# A nanobody against a DUF4911 domain-containing protein

The target was a DUF4911 domain-containing protein from Desulfobacterales.

Target sequence: MSTRKSYYRINRNQICFVRFILEAYEGIALMRTINAKKGIIEIMTAPGCENDVDEILHSLSQSIKMIPINGEQYNDE

Starting nanobody, numbered sequentially along the chain: QVQLVESGGGLVQAGGSLRLSCAASGSVSSIYGAGWYRQAPGKQREVVATSVGDDVTLYADSVKGRFTISRDNDKNTVDLQMNNLKPEDTADYYCRAMVGLDYDDSDYYWGQGTQVTVSS

All structures and binding effects described here were predicted by computation, and none were measured.

## 1. Tyr108Ser

Tyr108, in the nanobody's CDR3, lay against the target's Phe20. Replacing it with serine greatly improved predicted binding, and this variant became the parent. Ser108 still reached Phe20, while the binder's Thr50 and Leu101 gained contacts with target Phe20 and Phe17, respectively. The smaller side chain may have let the nanobody settle more closely around these two rings.

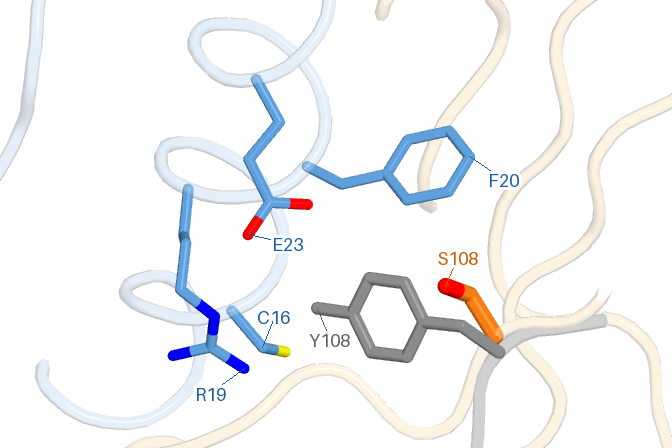
Tyr108Ser near target Cys16, Arg19, Phe20 and Glu23, with the old side chain gray, the new one orange and target residues blue. Only one of the repeated predictions is pictured each time, with dashes for its possible hydrogen bonds; the text follows the consensus of the predictions, so the two can differ.

## 2. Met98Leu

Met98 of CDR3 touched the target's Cys16, Phe17 and Phe20. With leucine there, predicted binding was essentially unchanged, and the parent was retained. Leu98 kept Cys16 and Phe20 but lost Phe17, and the binder's Thr50 left Phe20. A similarly sized hydrophobic residue apparently covered this patch well enough.

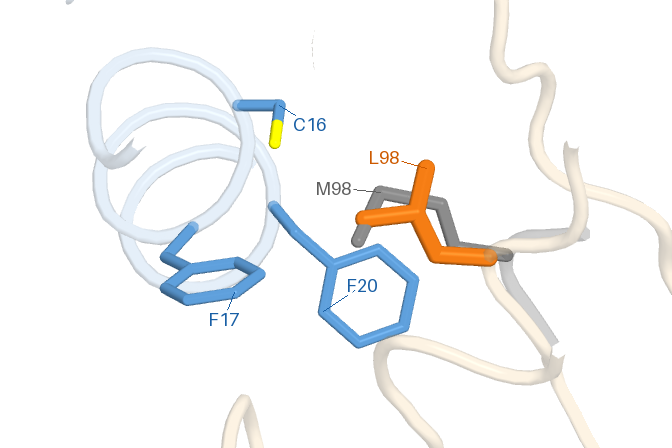
Met98Leu beside target Cys16, Phe17 and Phe20.

## 3. Gly33Pro, Leu58Ile and Ser106Thr

Gly33 in CDR1 grazed the target's Phe20, Leu58 in CDR2 rested on its Ile21 and Ser59, and Ser106 in CDR3 brushed its Arg19 and Glu23. Predicted affinity fell sharply. The nanobody shifted: Pro33 met Phe17 and Phe20 of the target, but Ile58 lost Ile21 and Thr106 made no lasting contact. The binder's Val52, Val56 and Arg96 also lost packing. New contacts evidently did not compensate, though no single mutation could be blamed.

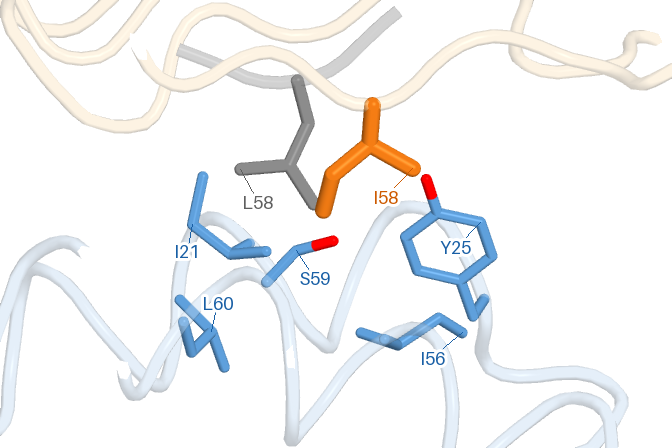
Leu58Ile among target Ile21, Tyr25, Ile56, Ser59 and Leu60.

## 4. Ala34Pro, Tyr103Ile and Ser106Asn

In the parent, Ala34 of CDR1 lay at the edge of target Phe20. In CDR3, Tyr103 contacted target Ile15 and Ala36, and Ser106 lightly touched target Arg19 and Glu23. The variant was expected to be a much weaker binder, and no reliable complex emerged. Proline may have distorted the backbone, or the CDR3 mutations may have unsettled that loop.

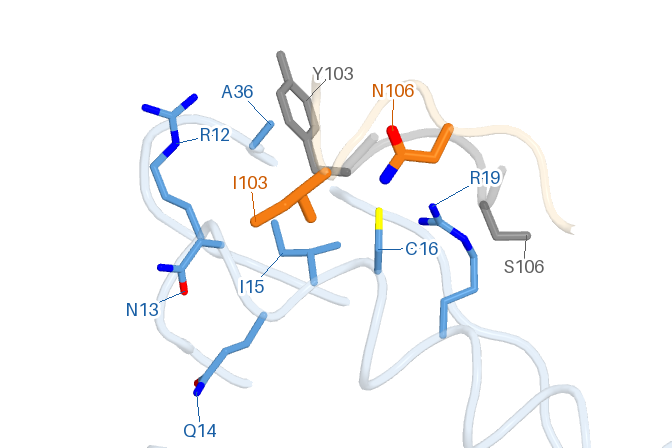
Tyr103Ile and Ser106Asn near target Ile15, Cys16, Arg19 and Ala36.

## 5. Tyr103Glu, Asp104Asn and Ser106Tyr

All three mutations lay in CDR3. Tyr103 sat on the target's Ile15 and Ala36, Asp104 skimmed its Arg19, Thr33 and Ala36, and Ser106 skimmed Arg19 and Glu23. Predicted binding was greatly reduced, with the nanobody's placement left uncertain. A carboxylate on a nonpolar patch, a lost negative charge near arginine and added bulk were all plausible costs.

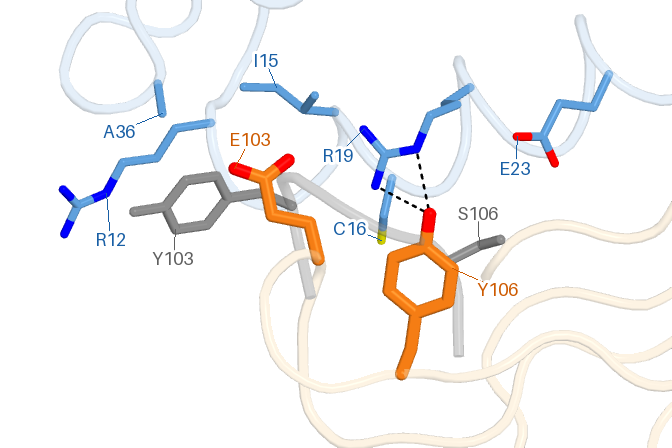
Tyr103Glu and Ser106Tyr near target Ile15, Arg19, Glu23 and Ala36.

## 6. Leu58Tyr

The binder's Leu58, which packed against target Ile21 and Ser59, was mutated alone. The tyrosine variant was predicted to bind far more weakly and could not be placed with confidence. Together with the isoleucine in variant 3, this suggested a site between two target helices that suited leucine's particular shape and had little room for a ring.

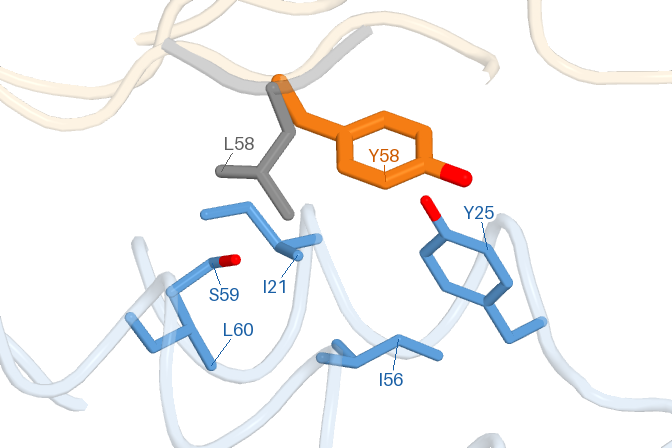
Leu58Tyr overlaid on the parent's pose, with target Ile21, Tyr25, Ile56, Ser59 and Leu60.

## 7. Asp55Gly, Leu58Arg and Asp105Asn

Asp55 in CDR2 and Asp105 in CDR3 made backbone hydrogen bonds with the target's Ser63 and Arg19, respectively, while Leu58 contacted its Ile21 and Ser59. Predicted affinity dropped steeply, and no dependable binding mode was found. A long, charged arginine probably fitted the largely nonpolar leucine site poorly, although losing two aspartates could also have mattered.

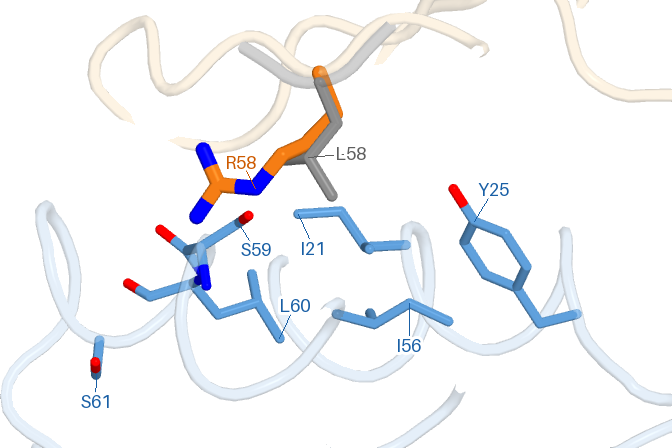
Leu58Arg overlaid on the parent's pose, with target Ile21, Tyr25, Ile56, Ser59 and Leu60.

## 8. Ser29Phe

Ser29 in CDR1 had no consistent contact with the target. Phenylalanine left predicted binding about the same and was not adopted. The ring found no partner either, so it probably lay too far away to contribute. Elsewhere, the binder's Tyr103 gained target Cys16 and its Leu101 lost target Phe17.

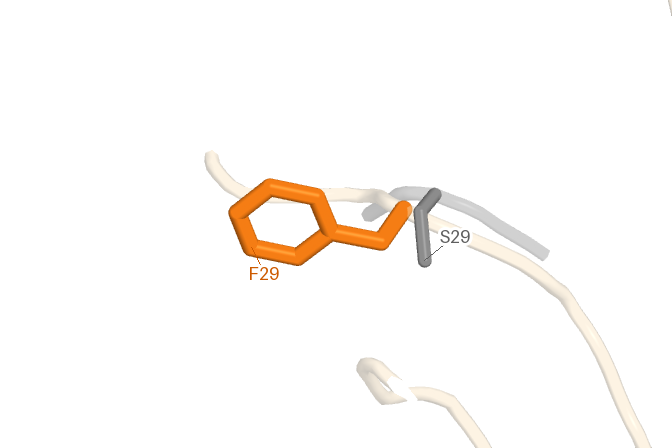
Ser29Phe, with no target residue close enough to be drawn.

## 9. Gly35Thr

Gly35, at the end of CDR1, only just reached the target's Phe20. Mutation to threonine was expected to reduce affinity. Thr35 packed against Phe20 and the binder's Tyr103 met target Phe17, but its Thr50 and Leu101 lost their contacts with those rings. Glycine may have provided space that Phe20 needed to sit well.

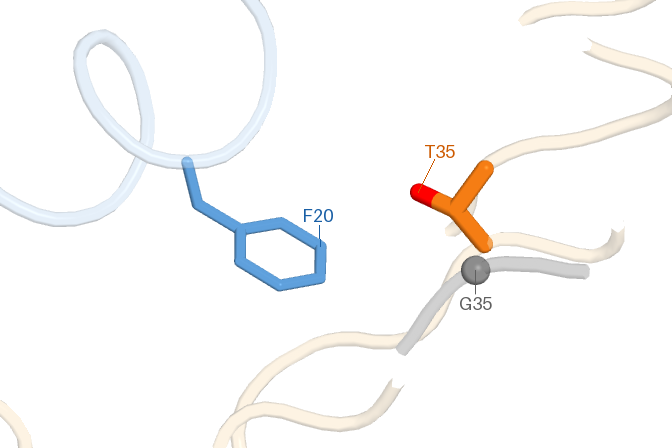
Gly35Thr beside target Phe20.

## 10. Gly53Lys

Gly53 in CDR2 made only glancing contact with target Phe17. With lysine in its place, the nanobody was predicted to bind more tightly, and it became the new parent.

Lys53 lay against the target's Phe17 and Ile64. The binder's Asp55 formed a new hydrogen bond to target Ser63, and Val56 moved from target Ile64 to Leu60, while the contacts of Thr50 and Leu101 with the two phenylalanines lapsed. Lysine's hydrocarbon stem probably covered nonpolar surface beyond glycine's reach while leaving its charged tip in polar surroundings.

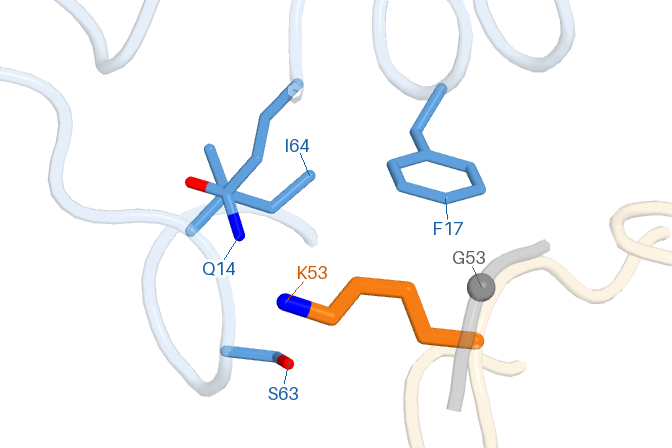
Gly53Lys among target Gln14, Phe17, Ser63 and Ile64.

## 11. Tyr32Arg, Leu58Tyr and Ser108Asp

Tyr32 of CDR1 and Ser108 of CDR3 now lightly touched the target's Phe17 and Phe20, respectively, and Leu58 remained on its Ile21 and Ser59. Predicted binding was severely reduced, without a credible pose. Leu58Tyr had done as much by itself in the earlier parent, so little could be inferred about the two new charges.

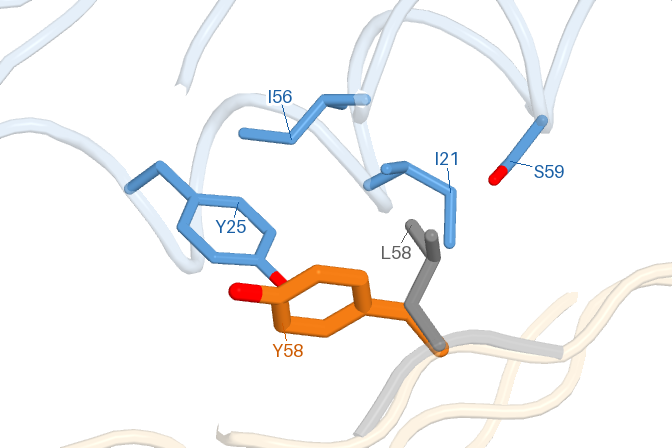
Leu58Tyr overlaid on the parent's pose, with target Ile21, Tyr25, Ile56 and Ser59.

## 12. Ala34Gly

The binder's Ala34 was in marginal contact with target Phe20. Removing its methyl group made no appreciable difference to predicted affinity, so the parent stood. Gly34 brushed the same ring, implying that the methyl group contributed little.

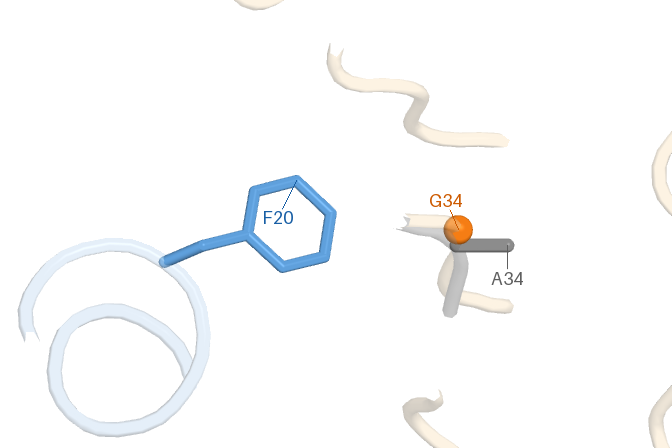
Ala34Gly beside target Phe20.

## 13. Ala34Tyr, Ser51Gly and Leu58Phe

Ala34 grazed the target's Phe20, Ser51 of CDR2 grazed its Phe20 and Ile21, and Leu58 sat on Ile21 and Ser59. This combination was expected to be a far weaker binder, and its orientation on the target was unresolved. The result fitted the idea that a ring crowded position 58, but bulk at 34 or flexibility at 51 could have shared the cost.

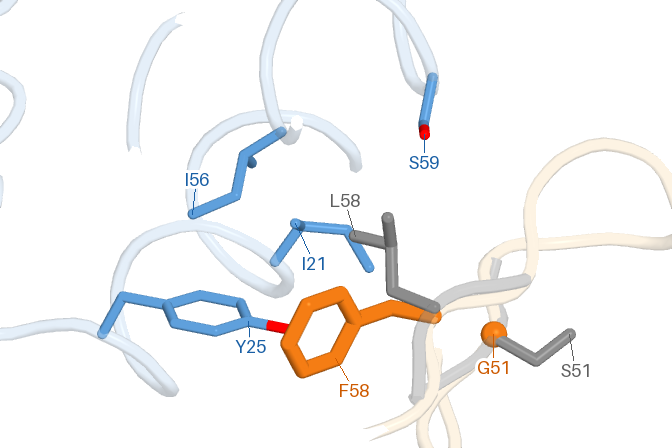
Leu58Phe and Ser51Gly overlaid on the parent's pose, with target Ile21, Tyr25, Ile56 and Ser59.

## 14. Tyr32Met, Asp55Leu and Arg96Ile

Tyr32 skimmed target Phe17, and Asp55 hydrogen-bonded to target Ser63. Arg96 of CDR3 packed against the target's Phe20 and Glu23 and formed a salt bridge with the latter. Predicted affinity fell a long way.

The nanobody adopted a different pose, with Met32 on target Ser63, Leu55 on target Ile56 and Ser59, and Ile96 on target Cys16, Phe17 and Phe20. These nonpolar side chains could supply neither the hydrogen bond nor the salt bridge, which may have held the parent in register.

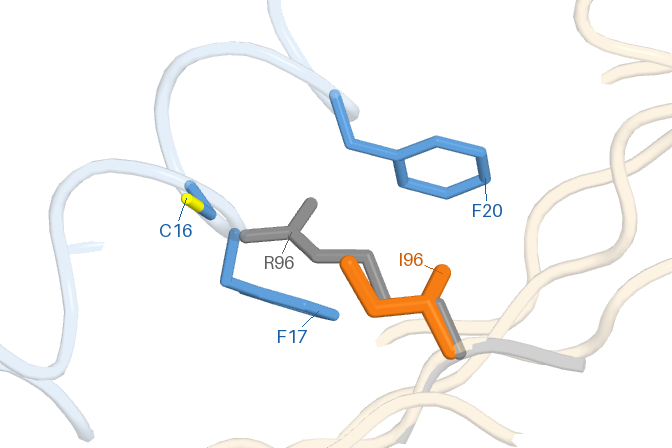
Arg96Ile near target Cys16, Phe17 and Phe20, with the parent laid onto the variant's pose.

## 15. Lys53Ser, Asp55Asn and Tyr103Asp

Lys53 spanned the target's Phe17 and Ile64, Asp55 bonded to its Ser63, and Tyr103 by now rested on Phe17. The mutations were expected to reduce affinity substantially. Ser53 reached only Phe17, Asn55 made a backbone hydrogen bond to Ser63, and Asp103 had no stable partner. The binder's Val56 returned from target Leu60 to Ile64. Thinner coverage of the nonpolar surface around Phe17 was a likely cause, though the mutations were not separated.

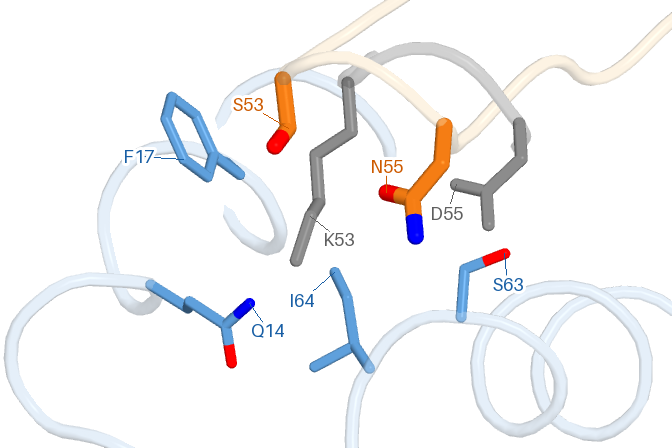
Lys53Ser and Asp55Asn near target Gln14, Phe17, Ser63 and Ile64.

## 16. Lys53Met, Arg96Met and Tyr103Trp

Lys53 contacted target Phe17 and Ile64, Arg96 lay on target Phe20 while pairing with Glu23, and Tyr103 touched Phe17. The variant was predicted to bind much more weakly, and no trustworthy structure of the complex resulted. Methionine preserved long side chains but removed two positive charges, including the partner of Glu23. The larger tryptophan ring may also have interfered.

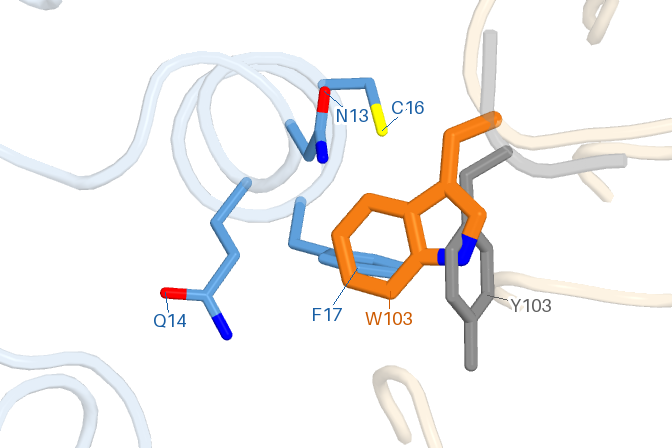
Tyr103Trp overlaid on the parent's pose, with target Asn13, Gln14, Cys16 and Phe17.

## 17. Tyr32Leu, Val56Ile and Arg96Lys

Tyr32 brushed the target's Phe17, Val56 of CDR2 touched its Leu60, and Arg96 engaged its Phe20 and Glu23. Predicted binding was improved, and all three mutations passed into the parent.

Leu32 remained peripheral, and Lys96 preserved both the packing on Phe20 and the salt bridge. The binder's Ile56 reached target Ser63 and Ile64 as well as Leu60. Its extra carbon offered a plausible explanation, but the gain could be assigned only to the set.

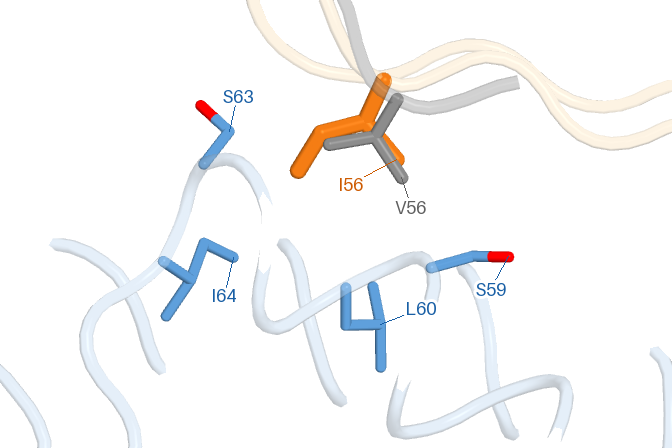
Val56Ile among target Ser59, Leu60, Ser63 and Ile64.

## 18. Val28Ile, Met98Leu and Asp102Glu

Val28 in CDR1 and Asp102 in CDR3 had no persistent target contacts, whereas Met98 covered target Cys16, Phe17 and Phe20. Predicted binding was practically unchanged, and the mutations were not kept. Leu98 held all three contacts, and Ile28 and Glu102 stayed clear of the target. Small changes elsewhere apparently balanced: the binder's Leu58 gained target Tyr25, for example, while Lys53 traded a hydrogen bond to target Ser63 for packing.

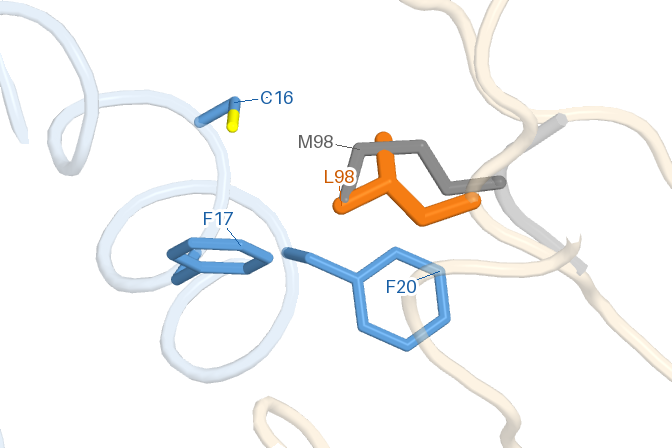
Met98Leu against target Cys16, Phe17 and Phe20.

## What the predictions favored

The best design was variant 17, carrying Tyr32Leu, Gly53Lys, Val56Ile, Arg96Lys and Tyr108Ser. It had a confidently modelled interface and was predicted to bind far more tightly than the starting nanobody.

Final sequence: QVQLVESGGGLVQAGGSLRLSCAASGSVSSILGAGWYRQAPGKQREVVATSVKDDITLYADSVKGRFTISRDNDKNTVDLQMNNLKPEDTADYYCKAMVGLDYDDSDSYWGQGTQVTVSS

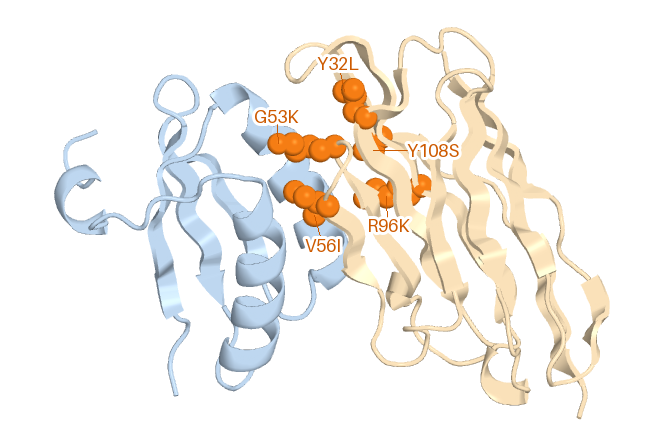
The final complex, with the target pale blue, the nanobody pale orange and side chains that differ from the start as orange spheres.

The predictions favored close nonpolar coverage of the target's helical face. The binder's Val52 covered target Phe17, Phe20 and Ile21, and methionine or leucine at 98 served for target Cys16, Phe17 and Phe20. Framework residues Tyr37 and Val47, never mutated, rested on target Ala24, with Val47 also on Tyr25. Leucine was preferred at binder position 58, against target Ile21 and Ser59, and isoleucine at 56 fitted against target Leu60, Ser63 and Ile64.

Polar contacts bordered this core. The favored design had a positive side chain at 96 for target Glu23, a long lysine at 53 that covered target Phe17 and Ile64 and hydrogen-bonded to Ser63, and an aspartate at 55 that also bonded to Ser63. Its Tyr103 hydrogen-bonded to target Asn13, although that residue's partners varied between models.

The predictions argued against added bulk near target Phe20, preferring glycine to threonine at binder position 35 and serine to tyrosine at 108, and against tyrosine at 58. Other replacements of Leu58, loss of the charge at 96 and replacements of Asp55 or Tyr103 also accompanied large predicted losses, but only in combination with other mutations, so they were less certain things to avoid.